Mutations in a nanobody directed at UPF0235 protein DCX07_04440

Target, UPF0235 protein DCX07_04440 from Planctomycetota: MRQQAGGVVVAVKAVPGASRDRVVGVLGDCLKIATSTAAEKGKANRALAAALADVLGVSPKSVELVSGPTSPRKEFLVTGLSADEARRRLTEA

Starting nanobody, numbered sequentially: EVQLLESGGGLVQPGGSLRLSCAASGFTVGYHYMSWVRQAPGKGPEWVSGIKRFKDTTYYADSVQGRFTISRDNSKNTLYLQMNSLRAEDTAVYYCARSRVIGPYPATDPDDFDSRGQGTLVTVSS

Here is the predicted structure of the unmutated complex.
Amino acid sequence: MRQQAGGVVVAVKAVPGASRDRVVGVLGDCLKIATSTAAEKGKANRALAAALADVLGVSPKSVELVSGPTSPRKEFLVTGLSADEARRRLTEA
Amino acid sequence: EVQLLESGGGLVQPGGSLRLSCAASGFTVGYHYMSWVRQAPGKGPEWVSGIKRFKDTTYYADSVQGRFTISRDNSKNTLYLQMNSLRAEDTAVYYCARSRVIGPYPATDPDDFDSRGQGTLVTVSS
Repeated sequence: MRQQAGGVVVAVKAVPGASRDRVVGVLGDCLKIATSTAAEKGKANRALAAALADVLGVSPKSVELVSGPTSPRKEFLVTGLSADEARRRLTEA
Repeated sequence: EVQLLESGGGLVQPGGSLRLSCAASGFTVGYHYMSWVRQAPGKGPEWVSGIKRFKDTTYYADSVQGRFTISRDNSKNTLYLQMNSLRAEDTAVYYCARSRVIGPYPATDPDDFDSRGQGTLVTVSS
């Protein structure tokens, strides 16, 4: 997880097969989210952005996909949090 | 290691009040959807109340709406349940529970909770 201009970049990996979206854990600096959303490209990315926003306690508008639109490992720019605070919230998710 | 310790239960007359506490360690209470779940003798678990991560938005089962108030003190990492106007049917073991479910709605299915304490007994009897 790294600081960039305007925010912090957070890595997310989707894990399929959940009946409800939920936090699976953190591996390294990558948040793993089990998702109930079908593998439709745009809907999956929007669902992951919304899930990350919920985990971090920020508006969905503060989360923007910046890498990996078709990859299982994606990166999102999160504004409104410092890297230290984002790390705390993620390691305790 | 995640630990939840409930306290504040006891014997109380109908119409009385109790305040339950749940001291949490190993995680930050305010980062999760937290709930109170109760289990009456011979019955399955029943979700009672929940509080949204980061915000003071609260939710209640119909059976307790208007009588119970969930709250959180982030400085003490502690969850509370203020129970007023208690009735005999409120008799149960009350558990504090954590959920990792994500989304705009609280987890209300007891199977969605990944941690809970050992519980505190509330008995409402004349």

All structures and binding outcomes here are computed predictions, not measurements.

Round 1. Following mutation of binder tyrosine 105 to arginine, the target is predicted to be bound about as well as by the parent, here the starting design. In CDR3, Tyr105 only grazes target Arg20. Arg105 gains a backbone hydrogen bond to it, perhaps offset by their like charges. The parent stays.

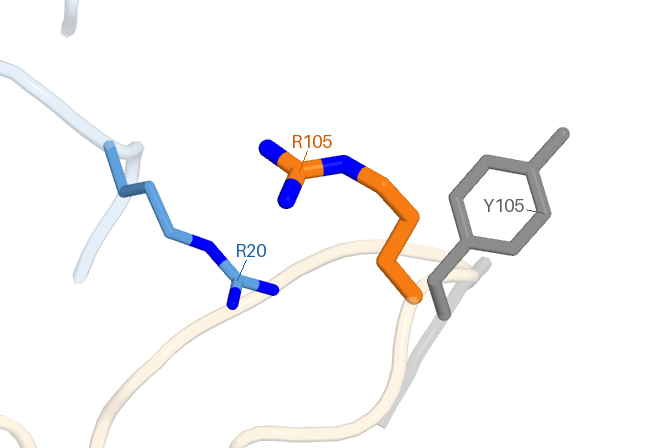
Tyrosine 105 (gray) to arginine (orange), with target Arg20 (blue). Only one of the repeated predictions is pictured each time, with dashes for its possible hydrogen bonds; the text goes by what most predictions agree on, which may be fewer bonds.

Round 2. With isoleucine 102 mutated to lysine, predicted engagement with the target fades sharply. In CDR3, Ile102 hydrogen-bonds backbone to backbone with target Asp21 and nestles among target Val23, Ile33, Ala51 and Val55. The variant cannot be placed reliably, plausibly because this nonpolar pocket disfavors charge.

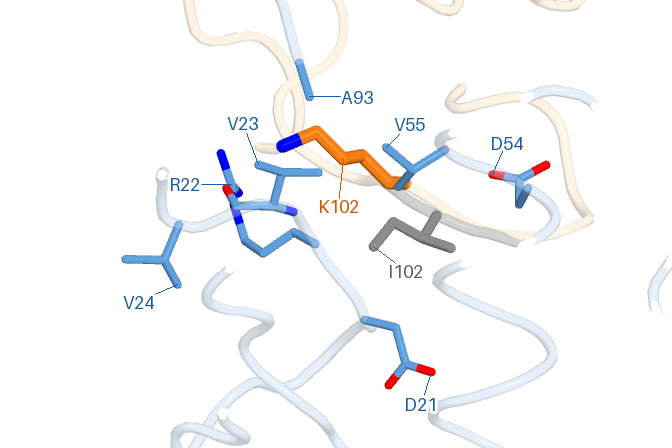
Isoleucine 102 to lysine, overlaid on the parent's pose, with target Asp21, Val23 and Val55.

Round 3. Per the model, binding moves downward after mutation of histidine 32 to tyrosine. In CDR1, His32 hydrogen-bonds to the backbone of target Glu92 and rests against target Ala93. The longer ring may not reproduce that geometry, though the variant's placement is uncertain.

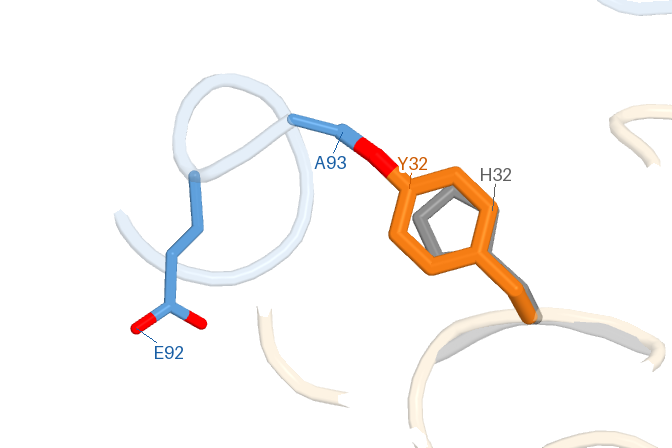
Histidine 32 to tyrosine, with target Glu92 and Ala93.

Round 4. Following mutation of isoleucine 102 to phenylalanine, the target is expected to be bound far worse than by the parent. No dependable complex emerges. Phenylalanine is also nonpolar, so the pocket that holds Ile102 probably restricts size or shape.

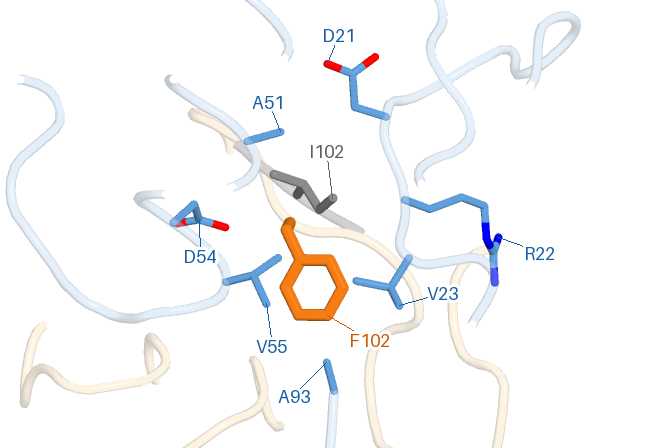
Isoleucine 102 to phenylalanine, overlaid on the parent's pose, with target Val23, Ala51 and Val55.

Round 5. With arginine 100 mutated to glycine and aspartate 112 to tyrosine, both in CDR3, modelled engagement fades greatly. Arg100 hydrogen-bonds to the backbones of target Val23 and Ala93, while Asp112 forms a salt bridge with target Arg20. The variant's contacts are unresolved, and either mutation could be responsible.

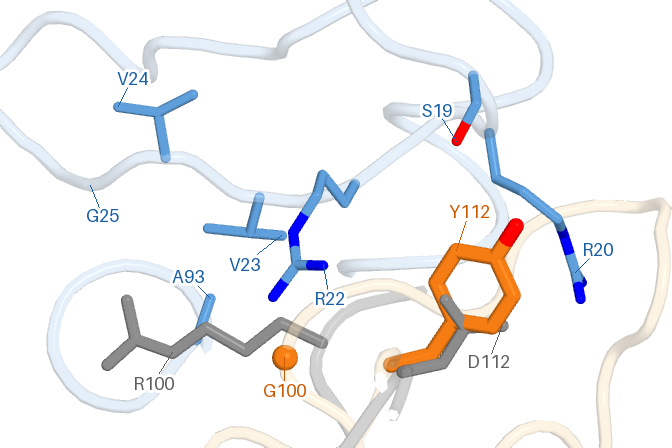
Arginine 100 to glycine and aspartate 112 to tyrosine, overlaid on the parent's pose, with target Arg20, Val23 and Ala93.

Round 6. Computed binding moves steeply downward after mutation of phenylalanine 54 to threonine. This CDR2 ring lies against target Val55, Leu56, Gly57 and Arg89. The small, polar threonine probably cannot cover that surface, and the variant finds no convincing position.

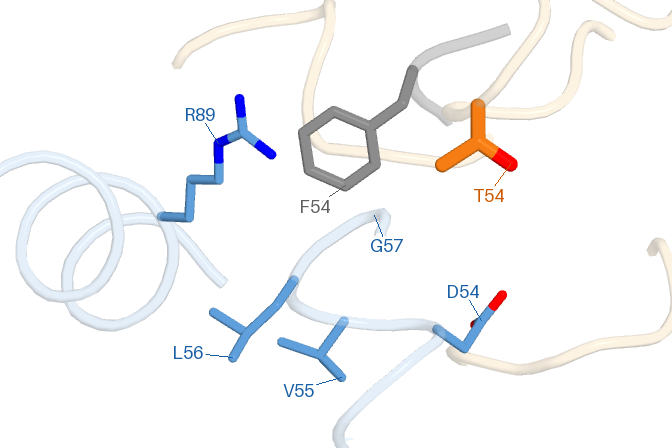
Phenylalanine 54 to threonine, overlaid on the parent's pose, with target Val55, Leu56 and Arg89.

Round 7. Following mutation of aspartate 56 to glycine and arginine 100 to leucine, the target is predicted to be bound worse than by the parent. Asp56 in CDR2 has no lasting target contact, whereas leucine cannot replace the Arg100 side-chain hydrogen bond to target Ala93. With paired mutations and an uncertain structure, the cause remains open.

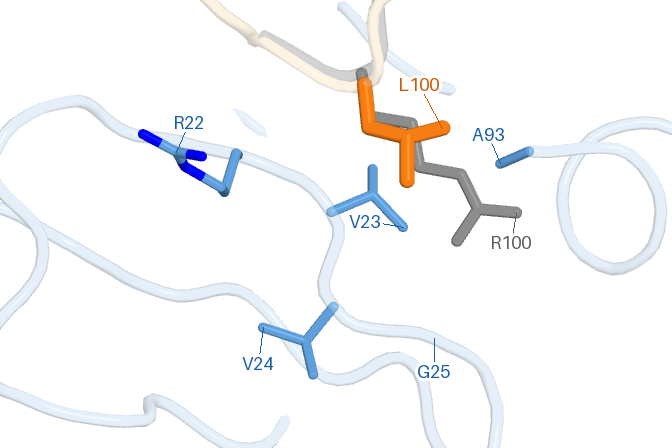
Arginine 100 to leucine, with target Arg22, Val23 and Ala93.

Round 8. With glycine 103 mutated to phenylalanine and alanine 107 to lysine, predicted engagement fades sharply. In CDR3, the Gly103 backbone hydrogen-bonds to target Asp54, and Ala107 skims target Arg20. Crowding at 103 or charge repulsion at 107 could contribute, but no reliable structure distinguishes them.

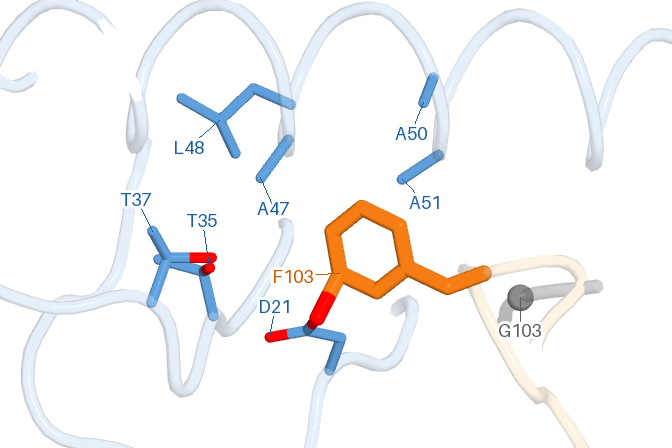
Glycine 103 to phenylalanine, with target Asp21, Ala50 and Ala51.

Round 9. Per the model, binding moves far downward after mutation of arginine 100 to histidine. The variant's arrangement is undetermined. A rigid ring may fit poorly where the flexible arginine runs along target Val23 and reaches target Ala93.

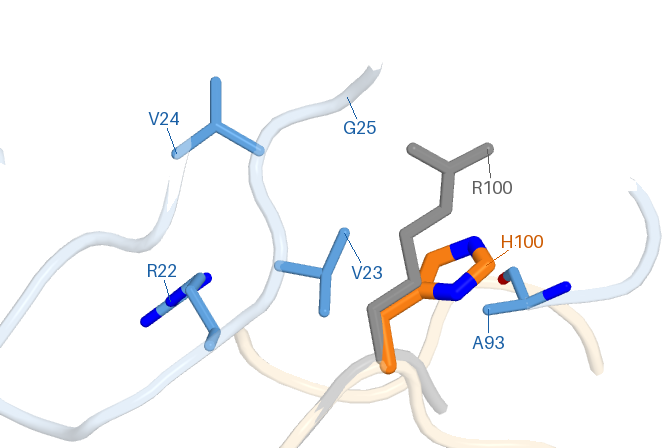
Arginine 100 to histidine, with target Arg22, Val23 and Ala93.

Round 10. Following mutation of arginine 100 to asparagine and tyrosine 105 to arginine, the target is expected to be bound better than by the parent. Asn100 gives up target Ala93, keeps the backbone pairing with target Val23, and adds hydrogen bonds to that backbone and to target Arg22. Arg105 lies against target Arg20 with a backbone hydrogen bond, and binder Asp112 gains a salt bridge to target Arg22. Because Arg105 alone changes little, the compact, polar Asn100 probably supplies the gain, possibly with its help. This variant becomes the parent.

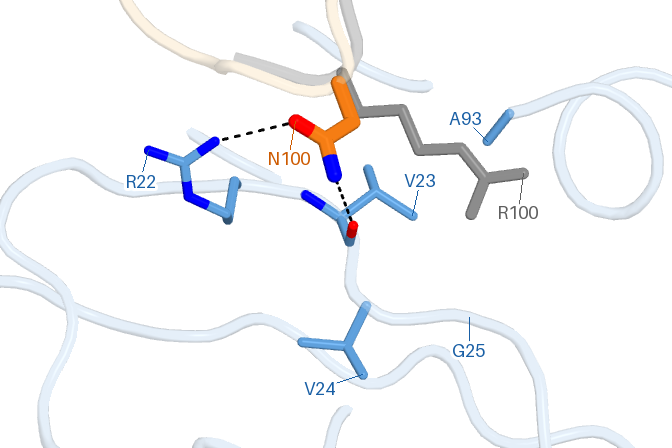
Arginine 100 to asparagine, with target Arg22 and Val23.

Round 11. With asparagine 100 mutated to leucine and arginine 105 back to tyrosine, modelled engagement fades greatly. No trustworthy pose results. Leucine resembles asparagine in size but cannot make its side-chain hydrogen bonds, and the reversion may also loosen contact with target Arg20.

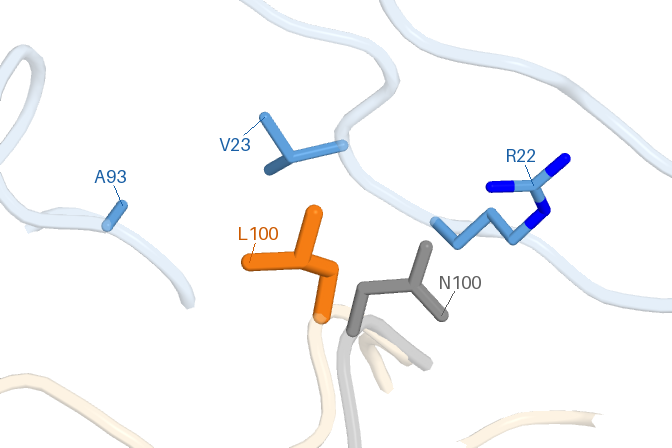
Asparagine 100 to leucine, with target Arg22, Val23 and Ala93.

Round 12. Computed binding moves steeply downward after mutation of isoleucine 102 to asparagine and aspartate 112 to glutamate. A polar amide may suit the nonpolar pocket poorly, and the longer acid may disturb the salt bridge to target Arg22. Both are inferences, since the variant cannot be positioned with confidence.

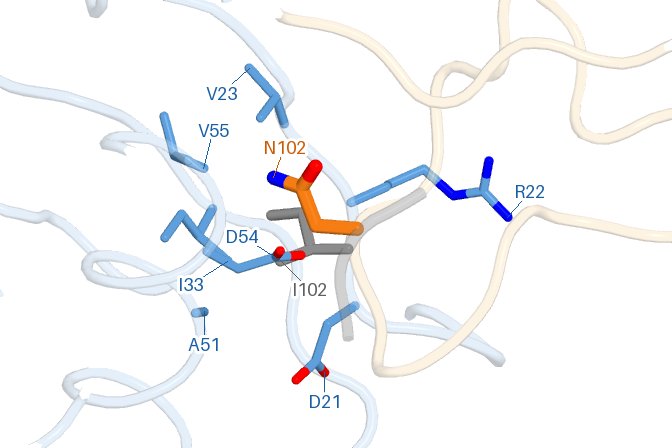
Isoleucine 102 to asparagine, overlaid on the parent's pose, with target Val23, Ile33 and Val55.

Round 13. Following mutation of histidine 32 to arginine, the target is predicted to be bound better than by the parent. Arg32 preserves the histidine's contacts and adds a hydrogen bond to the backbone of target Ala93. A long, positive donor plausibly suits the oxygen atoms at this end of the modelled target chain. The mutation is carried forward.

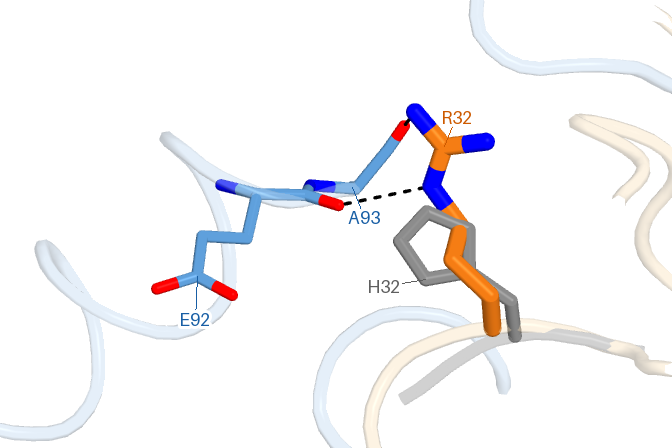
Histidine 32 to arginine, with target Glu92 and Ala93.

Round 14. With arginine 32 mutated to valine and isoleucine 102 to asparagine, predicted engagement fades sharply. Valine cannot donate the arginine's hydrogen bonds, and asparagine again brings polarity to the pocket position. The complex is poorly defined, and the effects cannot be separated.

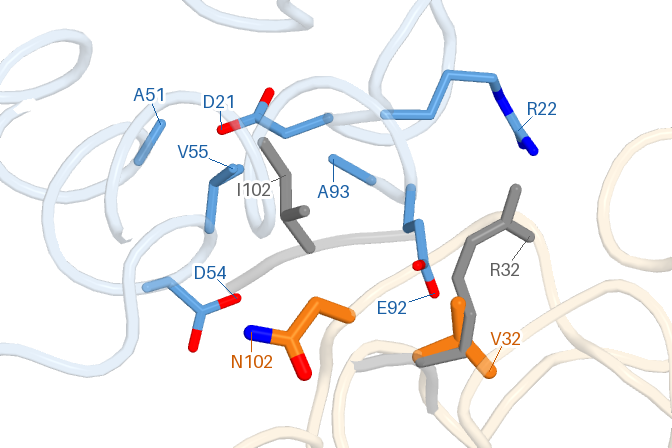
Arginine 32 to valine and isoleucine 102 to asparagine, overlaid on the parent's pose, with target Val55, Glu92 and Ala93.

Round 15. Per the model, binding moves downward after mutation of tyrosine 31 to arginine. In CDR1, Tyr31 hydrogen-bonds to target Glu85 and lies along Arg88, Arg89 and Glu92 of the same helix. Arg31 gains a salt bridge to target Glu92 and a hydrogen bond to the target Arg88 backbone. Losing the Glu85 bond and approaching the positive Arg88 apparently cost more.

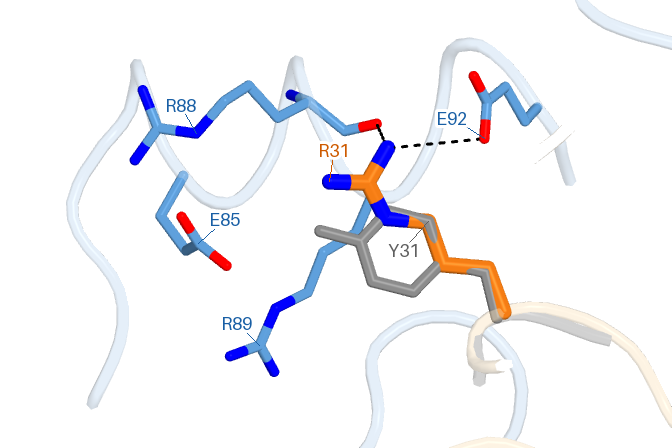
Tyrosine 31 to arginine, with target Glu85, Arg88, Arg89 and Glu92.

Round 16. Following mutation of arginine 32 to tyrosine and isoleucine 102 to leucine, the target is expected to be bound far worse than by the parent. Tyr32 loses the arginine's hydrogen bonds and merely brushes target Glu92. Leu102 retains the pocket contacts except target Ile33. Round 3 implicates tyrosine, but leucine's share is unknown.

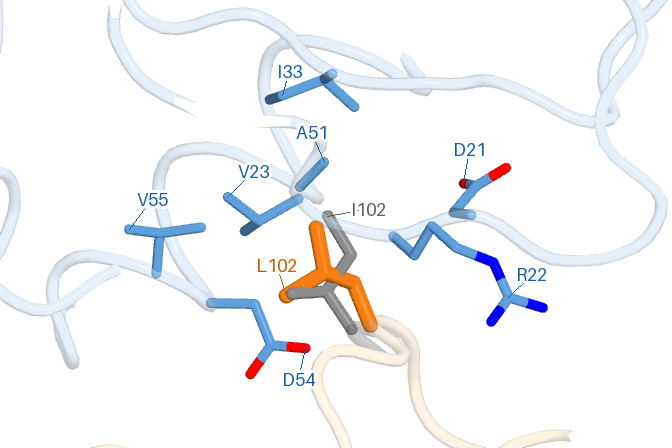
Isoleucine 102 to leucine, with target Val23, Ile33 and Val55.

Round 17. With isoleucine 102 mutated to valine, modelled engagement intensifies. Val102 keeps the backbone bond to target Asp21 and still meets target Arg22, Ala51 and Val55, but no longer target Val23, Ile33 or Asp54. These contacts do not explain the gain, although the smaller branched side chain may fit with less strain. This variant becomes the parent.

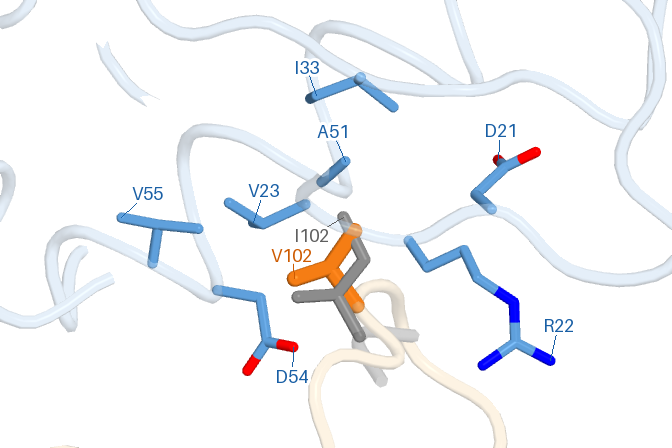
Isoleucine 102 to valine, with target Asp21, Ala51 and Val55.

Round 18. Computed binding moves neither clearly up nor down after mutation of threonine 28 to leucine. This CDR1 position trades hydrogen bonds with target Glu92 for simple packing against it, apparently an even exchange. The parent keeps Thr28.

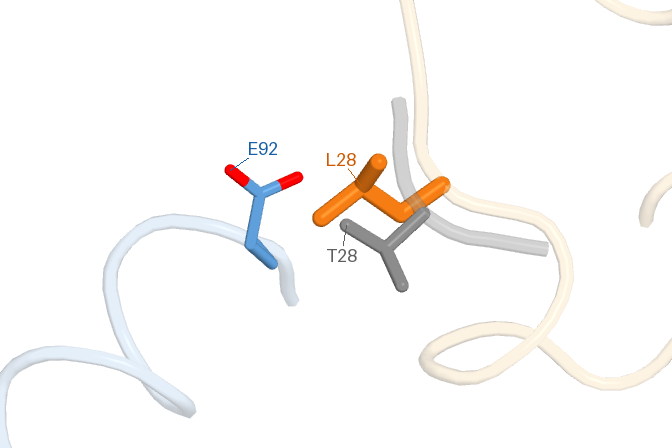
Threonine 28 to leucine, with target Glu92.

Round 19. Following mutation of valine 101 to leucine and glycine 103 to leucine, the target is predicted to be bound far worse than by the parent. Leu101 reaches target Arg22 as well as Arg20, but Leu103 loses the backbone bond to target Asp54. Nearby, binder Asn100 loses a hydrogen bond to target Val23, and binder Val102 leaves target Val55. Added bulk may displace CDR3 despite some new contacts elsewhere, though neither mutation is tested alone.

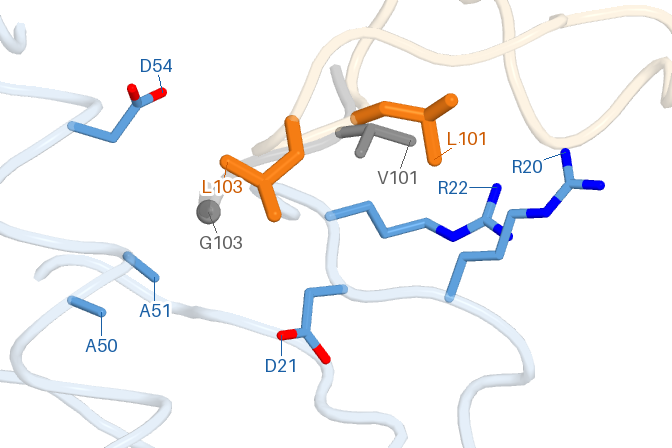
Valine 101 to leucine and glycine 103 to leucine, with target Arg20, Arg22 and Asp54.

The best design overall comes from round 17: EVQLLESGGGLVQPGGSLRLSCAASGFTVGYRYMSWVRQAPGKGPEWVSGIKRFKDTTYYADSVQGRFTISRDNSKNTLYLQMNSLRAEDTAVYYCARSNVVGPRPATDPDDFDSRGQGTLVTVSS

It carries Arg32, Asn100, Val102 and Arg105 and is predicted to bind far better than the starting design, with moderate confidence in its interface.

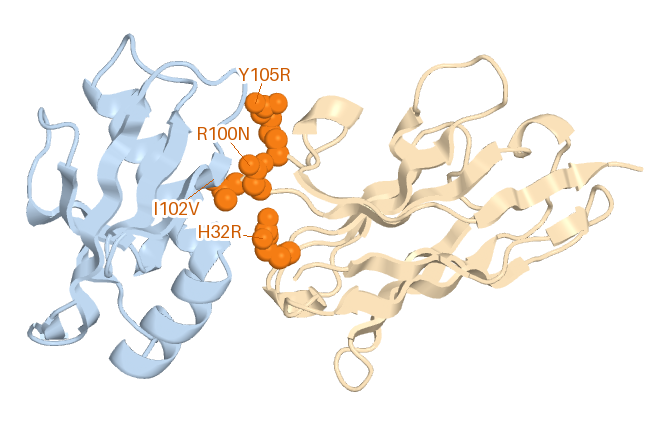
The final complex, with the target pale blue, the binder pale orange and side chains that differ from the start as orange spheres.

The predictions favor a CDR3 that follows the target from Arg20 to Val23, pairing backbones at binder positions 100 and 102. Position 102 does best with a small, branched, nonpolar side chain, and position 100 with a compact amide that hydrogen-bonds to target Arg22 and Val23. Gly103 bonds to target Asp54, and the acidic Asp112 pairs with target Arg20 and Arg22. Both appear worth keeping, although neither is mutated alone.

Against the target helices, the predictions favor aromatic rings at binder positions 31 and 54 and arginine at 32, although in the final model Arg32 touches target Ala93 without its earlier hydrogen bonds. Binder Arg53, never varied, forms a salt bridge with target Asp54, while binder positions 28 and 105 tolerate the replacements tried. The predictions argue against charge or a large ring at 102, histidine at 100, tyrosine at 32, arginine at 31 and threonine at 54. Less directly, paired mutations caution against polarity at 102, leucine or glycine at 100, and bulk at 103.